# Substitutions in a minibinder against a DUF2147 protein

A tyrosine on a strand of the DUF2147 domain-containing protein from Bacteroidota offers a partner two things: an aromatic ring to lean on and a backbone to pair with. Beside it lie a leucine and two isoleucines, with charged residues nearby.

The target: MKHIFTILFLMFTFTSLAQTCTGKWVTIDDKTGKHKSVVELYKDNGKLYGKIIYLFPREGREDNPKCTKCTDDRKNKPLVGLQIVRELTWNGKEWTSGTIIDPENGKIYKVSLWLNPLNDDVLLVRGYIGILYRTQNWLRLPDKD

The starting minibinder, 63 residues long: QSKEEFYEALKKTVEENKDDDQVVEIFENPDGEMAIEFNQKTWVFPDGTPISMLPSLVREILQ

Predicted starting complex, target first:
Amino acid sequence: MKHIFTILFLMFTFTSLAQTCTGKWVTIDDKTGKHKSVVELYKDNGKLYGKIIYLFPREGREDNPKCTKCTDDRKNKPLVGLQIVRELTWNGKEWTSGTIIDPENGKIYKVSLWLNPLNDDVLLVRGYIGILYRTQNWLRLPDKD
Amino acid sequence: QSKEEFYEALKKTVEENKDDDQVVEIFENPDGEMAIEFNQKTWVFPDGTPISMLPSLVREILQ
């Protein structure tokens, strides 16, 4: 009966597949609206991580600045190459249950992220402190030729 | 989920995260969401937060 195979196929379509958020994302400075950095998101053992791979030039900034405000294993590490997103897991709706660090102040926040449902070139990144949150848009970096 | 649980959560959040010399301000952002500002960052309250009493309650709890 060919209808049995159709039923089994529909059962597989009920699984909530994790969004593919890996790749390169341009981060935006909240105050100026200018491009701040490029963050590469990647998976390791089913968890999502992210590192800064590029810093857009900013007048008065030293070459290869370090995370002097970080208080953990990232203290005084160069910002380029710094792992800022750690240990996110997919919960059926968003990547969550991990952390993001702001290297400018060294503060660590719980974080969730998901693709904009109307434009998957926009990543919504929400940082939390307790019951409060902030949301940023990161923009997909186009692939090179 | 009570009013007291919300106040304790808010107080804990601000006390654990606010730098010593920062002023706390509560306002409505342009999108119509209630927001709180400290450490030169603006944070948004969760949906359904009872906003009518937030400014006075923040001062009472955090002084």
């Amino acid at each position: 009966m060919k209808h049995i195979f159709t039923i089994l196929f529909l059962m597989f379509t009920f699984t909530s597949l994790a969004q593919t958020c890996t790749g390169k994302w341009v981060t935006i400075d909240d105050k100026t609206g200018k491009h701040k950095s490029v963050v590469e998101l990647y998976k390791d053992n089913g968890k999502l991580y992210g590192k800064i791979i590029y810093l857009f030039p900013r007048e008065g900034r030293e070459d290869n600045p370090k995370c002097t405000k970080c208080t953990d294993d990232r203290k005084n590490k160069p910002l380029v190459g710094l792992q800022i997103v750690r240990e996110l897991t997919w919960n059926g709706k968003e990547w969550t249950s991990g952390t993001i660090i702001d290297p400018e102040n060294g503060k660590i926040y719980k974080v969730s992220l998901w693709l904009n449902p109307l434009n998957d070139d926009v990543l919504l990144v929400r940082g939390y402190i307790g019951i409060l949150y902030r949301t940023q848009n990161w923009l997909r970096l186009p692939d090179k030729d | 989920q009570s009013k007291e649980e919300f106040y304790e959560a808010l107080k804990k959040t601000v006390e654990e995260n606010k730098d010593d010399d920062q002023v706390v301000e509560i306002f409505e952002n342009p999108d119509g969401e209630m927001a709180i500002e400290f450490n030169q960052k603006t944070w948004v309250f969760p949906d359904g937060t009872p906003i009518s009493m937030l400014p006075s309650l923040v001062r009472e709890i955090l002084q």

Initially, the binder's third strand pairs with that tyrosine, Y133, while its first helix and second strand cover the target's I129, I131 and L132. Each step alters the parent, meaning the best design so far. However plausible they look, all structures and binding effects here are computed, not measured.

## Step 1: L10F and Q40I

Can the L10F, Q40I variant out-bind the parent? No, it is predicted to fall short. In the parent, first-helix L10 rests on the target's I131, and loop residue Q40 makes a backbone hydrogen bond to the target's K31. The variant has no reliable modelled placement, and the blame cannot be divided between the substitutions.

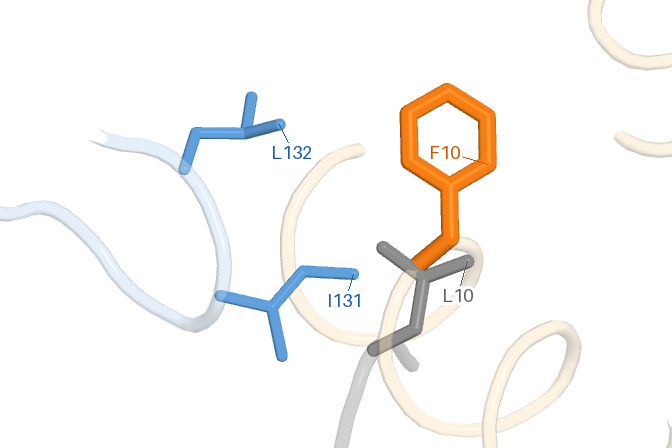
L10F near the target's I131 and L132, with the old side chain gray, the new one orange and target residues blue. Dashes in these pictures mark polar contacts in a single prediction; only those that persist from model to model count as bonds in the text.

## Step 2: F38W and W43E

Will the target be bound less tightly after F38W and W43E? Yes, far less tightly, the prediction says. Second-strand F38 covers the target's I129 and L132, while third-strand W43 spans those plus Y109, Y133 and R134. No dependable complex emerges. Glutamate probably suits this largely nonpolar surface poorly, though the bulkier W38 may also hurt.

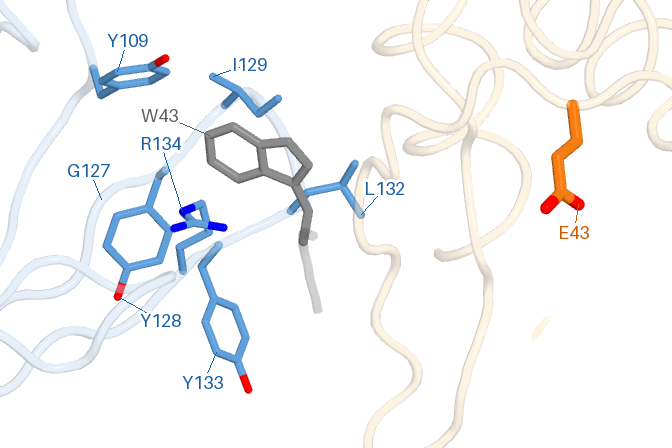
W43E, overlaid on the parent's pose, with the target's Y109, I129, L132, Y133 and R134.

## Step 3: W43L and V44I

True or false: W43L with V44I changes binding very little. False; predicted binding deteriorates sharply. The binder's V44 pairs backbone to backbone with the target's Y133, which isoleucine could in principle also do. Leucine is hydrophobic but lacks tryptophan's broad face, making W43L the likelier culprit, although the variant's contacts are too uncertain to confirm it.

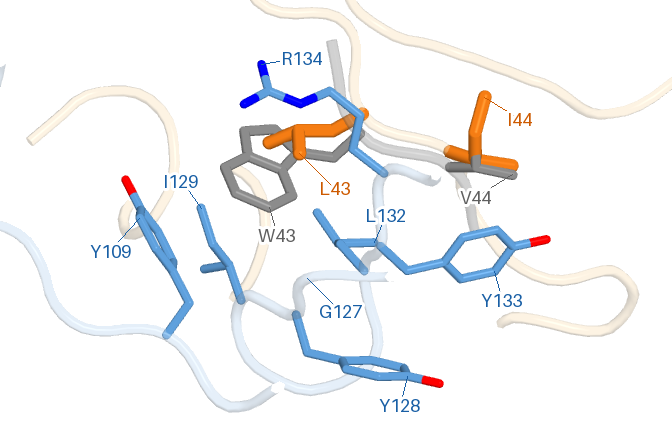
W43L and V44I beside the target's Y109, I129, L132, Y133 and R134.

## Step 4: I36M

What's the binding verdict on I36M? Indifferent: no real change is predicted, so the parent stays. Second-strand I36 sits against the target's L132. Methionine only grazes it, and the binder's F38 loses its own contact there, suggesting that this strand's hold on L132 matters little.

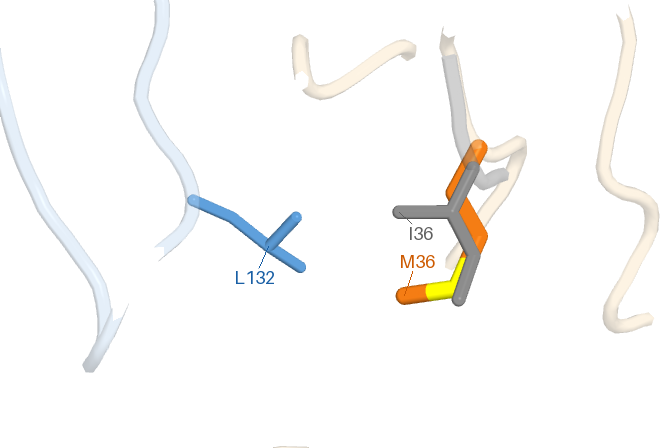
I36M next to the target's L132.

## Step 5: Q40G

Does Q40G improve binding? Yes, by a large predicted margin, and this variant becomes the parent. The loop gives up its hydrogen bond to the target's K31 and merely brushes D30, but the whole binder shifts.

Its first-helix F6, L10 and T13 leave the target's I131 and I129. In exchange, its W43 reaches the target's Y128, while its P46 and E33 meet Y133, through packing and a hydrogen bond respectively. Glycine allows backbone angles that other residues resist, which may let the adjoining strand settle better.

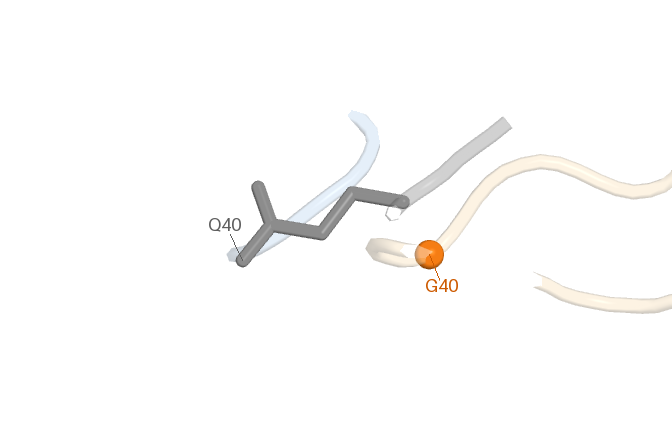
Q40G, with the old binder overlaid on the new pose and no target residue near enough to draw.

## Step 6: I61V

Which better describes the I61V variant: a stronger binder than the parent, or a weaker one? A stronger one, as modelled, so V61 is carried forward. On the second helix, I61 presses against the target's L132, whereas the shorter valine lightly touches I129 and L132. These contacts do not explain the gain.

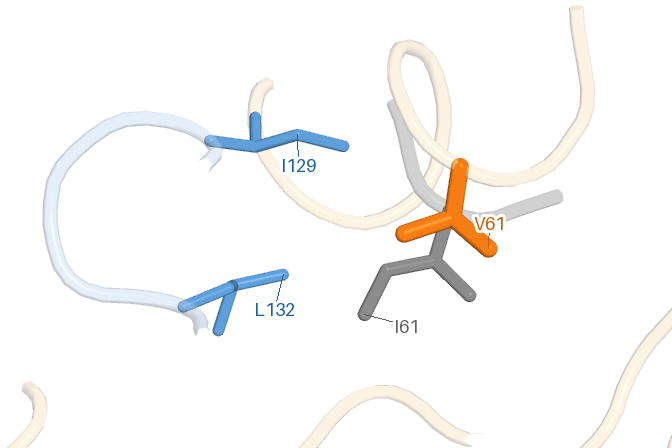
I61V with the target's I129 and L132.

## Step 7: P46N

Can the P46N variant out-bind the parent? No, it falls far short in the prediction. P46, in the loop after the third strand, nestles against the target's I131, L132 and Y133. With asparagine, no convincing pose appears. Proline probably contributes both a nonpolar surface and a stiffened backbone.

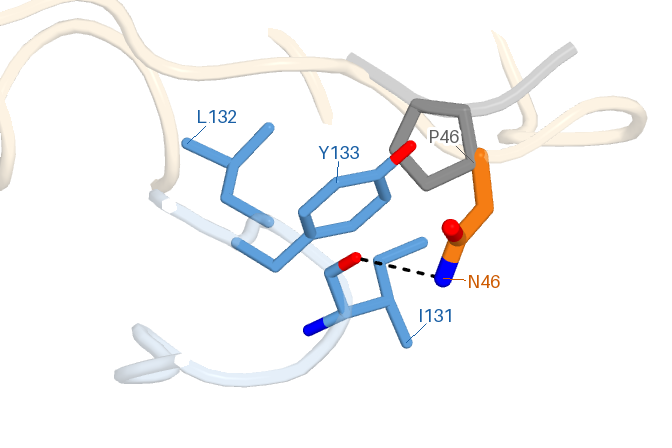
P46N beside the target's I131, L132 and Y133.

## Step 8: W43Y and V44T

Will the target be bound less tightly after W43Y and V44T? Yes, computed binding is much weaker. The binder's Y43 still meets the target's I129, L132 and R134 but misses Y109, Y128 and Y133. Its T44 keeps valine's backbone pairing and packing with Y133. That points toward the smaller ring, though threonine's polarity could contribute.

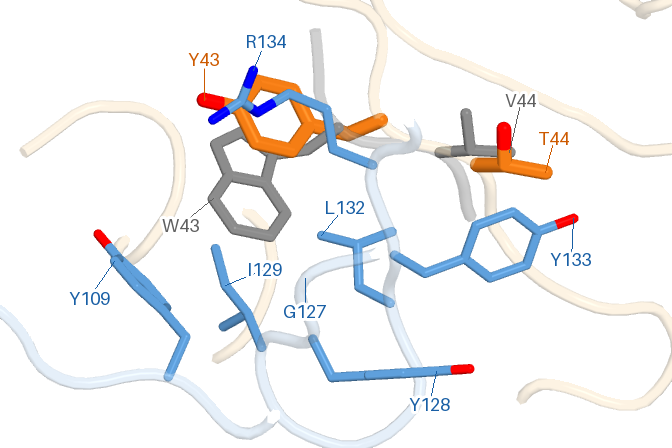
W43Y and V44T with the target's Y109, Y128, I129, L132, Y133 and R134.

## Step 9: T42W

True or false: T42W leaves binding much as it was. False; modelled binding deteriorates greatly. At this third-strand position, both threonine and tryptophan only skim the target's Y133 and R134, so the contacts offer no explanation. Perhaps the large ring disturbs the binder's own structure.

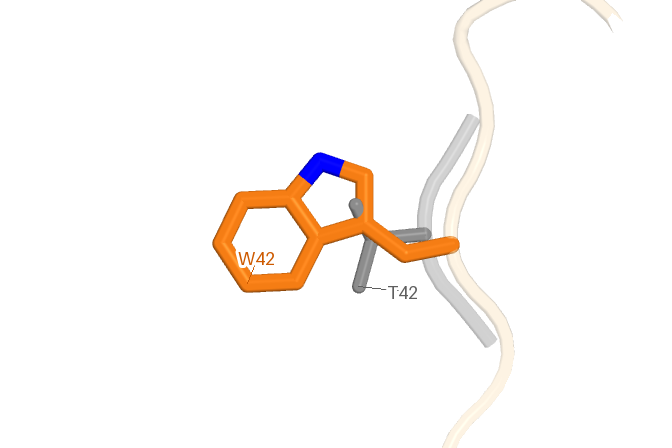
T42W, with no target residue close enough to show.

## Step 10: F45L and L57Q

What's the verdict on F45L with L57Q? Unfavorable: much weaker predicted binding. Loop position 45 keeps its contact with the target's L132, but second-helix position 57 loses its hold on I131 and L132.

The binder shifts, restoring its first-helix contacts while its T49 and M53 leave the target's I131 and its W43 leaves Y128. Polar glutamine plausibly suits this greasy patch badly, but neither substitution is tested alone.

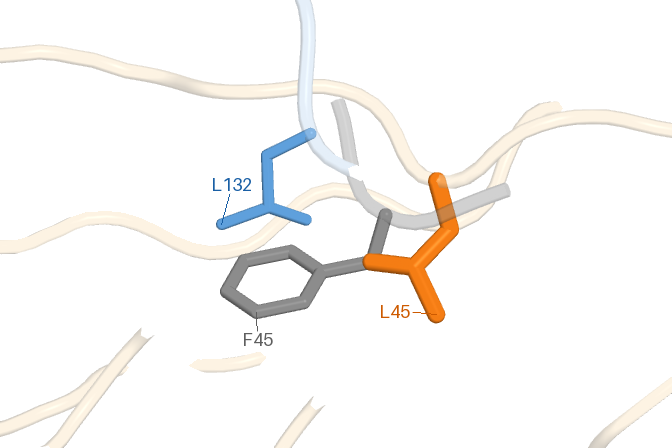
F45L next to the target's L132.

## Step 11: L57I

Does L57I improve binding? No, it is expected to make binding far worse. Isoleucine retains the contact with the target's L132 but loses I131. It matches leucine in size yet branches closer to the backbone, so shape seems to matter here as well as hydrophobicity.

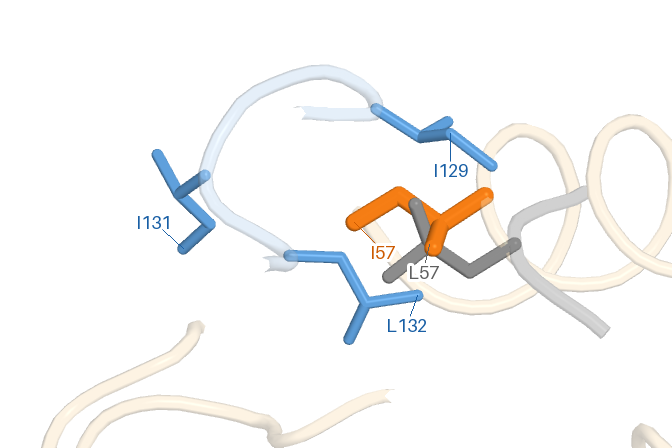
L57I with the target's I129, I131 and L132.

## Step 12: W43V and L57W

Is the W43V, L57W variant a stronger binder than the parent, or a weaker one? A far weaker one by prediction, with no trustworthy pose. Valine is probably too small to span the target's Y109 and R134 as W43 does, while tryptophan at binder position 57 may crowd the target's I131 and L132. Either could be responsible.

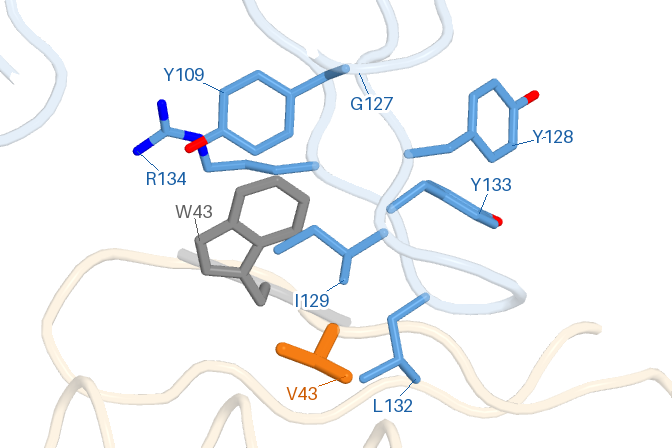
W43V facing the target's Y109, Y128, I129, L132, Y133 and R134.

## Step 13: K41G

Can the K41G variant out-bind the parent? No, its computed binding falls far short. Third-strand K41 forms a salt bridge with the target's D102 and lies along R134. The variant cannot be placed with confidence. Glycine removes both the charge and the long side chain, and may also loosen the strand.

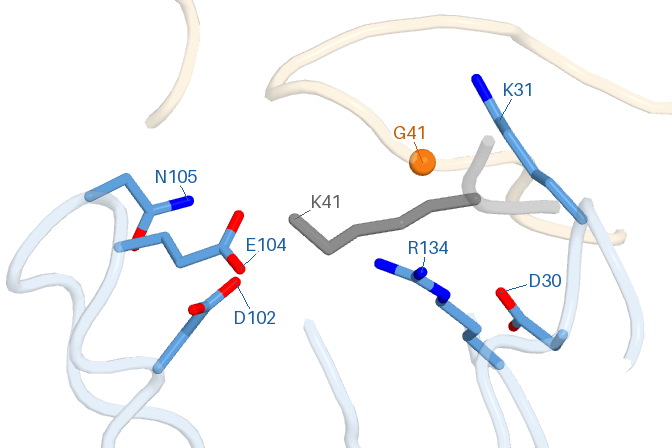
K41G with nearby target residues, including D102, N105 and R134.

## Step 14: E33P and V61L

Will the target be bound less tightly after E33P and V61L? No, more tightly according to the prediction, and both join the parent. Loop residue E33 gives up its hydrogen bond to the target's Y133, and proline makes no lasting contact. Meanwhile, L61 settles onto the target's I129, which valine only brushed. Leucine's reach may help, as may a stiffer loop, but their shares are unknown.

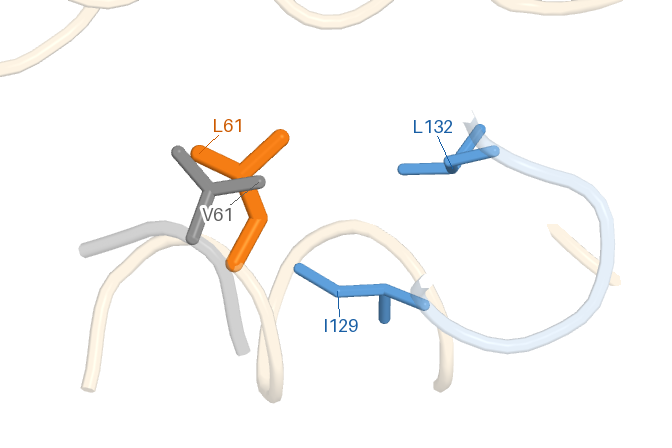
V61L beside the target's I129 and L132.

## Step 15: T42S

True or false: T42S changes binding very little. True, as predicted, so the parent keeps T42. Serine, like threonine, hardly reaches the target's Y133 and R134. The binder's P46 and L57 gain contacts with the target's L132 and I131 respectively, without evident benefit. Given T42W, a small polar side chain seems to suit this position.

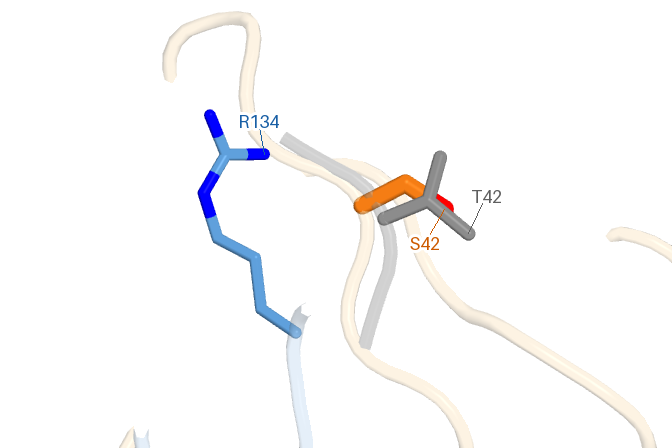
T42S near the target's R134.

## Step 16: P46I

What's the binding verdict on P46I? Unfavorable: far weaker modelled binding. The parent's proline lies against the target's I131 and Y133, and the variant finds no credible placement. Since nonpolar isoleucine fares poorly just as asparagine does, proline's ring shape or backbone constraint is probably what counts.

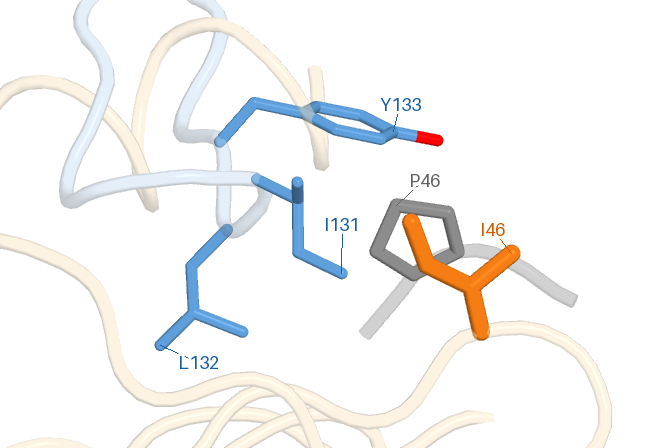
P46I, overlaid on the parent's pose, with the target's I131, L132 and Y133.

## What this target wants from a binder

The best design comes from step 14. It differs from the start by E33P, Q40G and I61L, has a confidently modelled interface, and is predicted to bind far better.

Its sequence: QSKEEFYEALKKTVEENKDDDQVVEIFENPDGPMAIEFNGKTWVFPDGTPISMLPSLVRELLQ

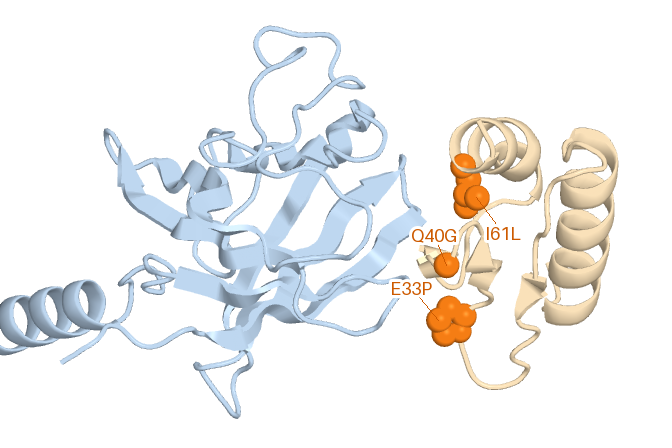
The final complex, with the target pale blue, the binder pale orange and side chains that differ from the start as orange spheres.

The predictions favor an interface built around the binder's third strand. V44 pairs with the target's Y133 backbone, and K41 supplies a positive charge for the target's D102. Tryptophan at position 43 spreads across the target's Y109, Y128, I129, L132, Y133 and R134. Every variant lacking it does far worse, although each carries a second substitution.

Around that strand, the predictions favor glycine at 40, a small residue such as threonine or serine at 42, and proline at 46. The target's I129, I131 and L132 call for well-shaped nonpolar partners, supplied by the binder's F45, M53 and L57, and by L61, which is favored in combination with P33.

The changes to avoid, on these predictions, are shrinking the binder's W43, stripping the side chain from K41, putting great bulk at 42, and replacing P46 or L57, even with another hydrophobic residue such as isoleucine.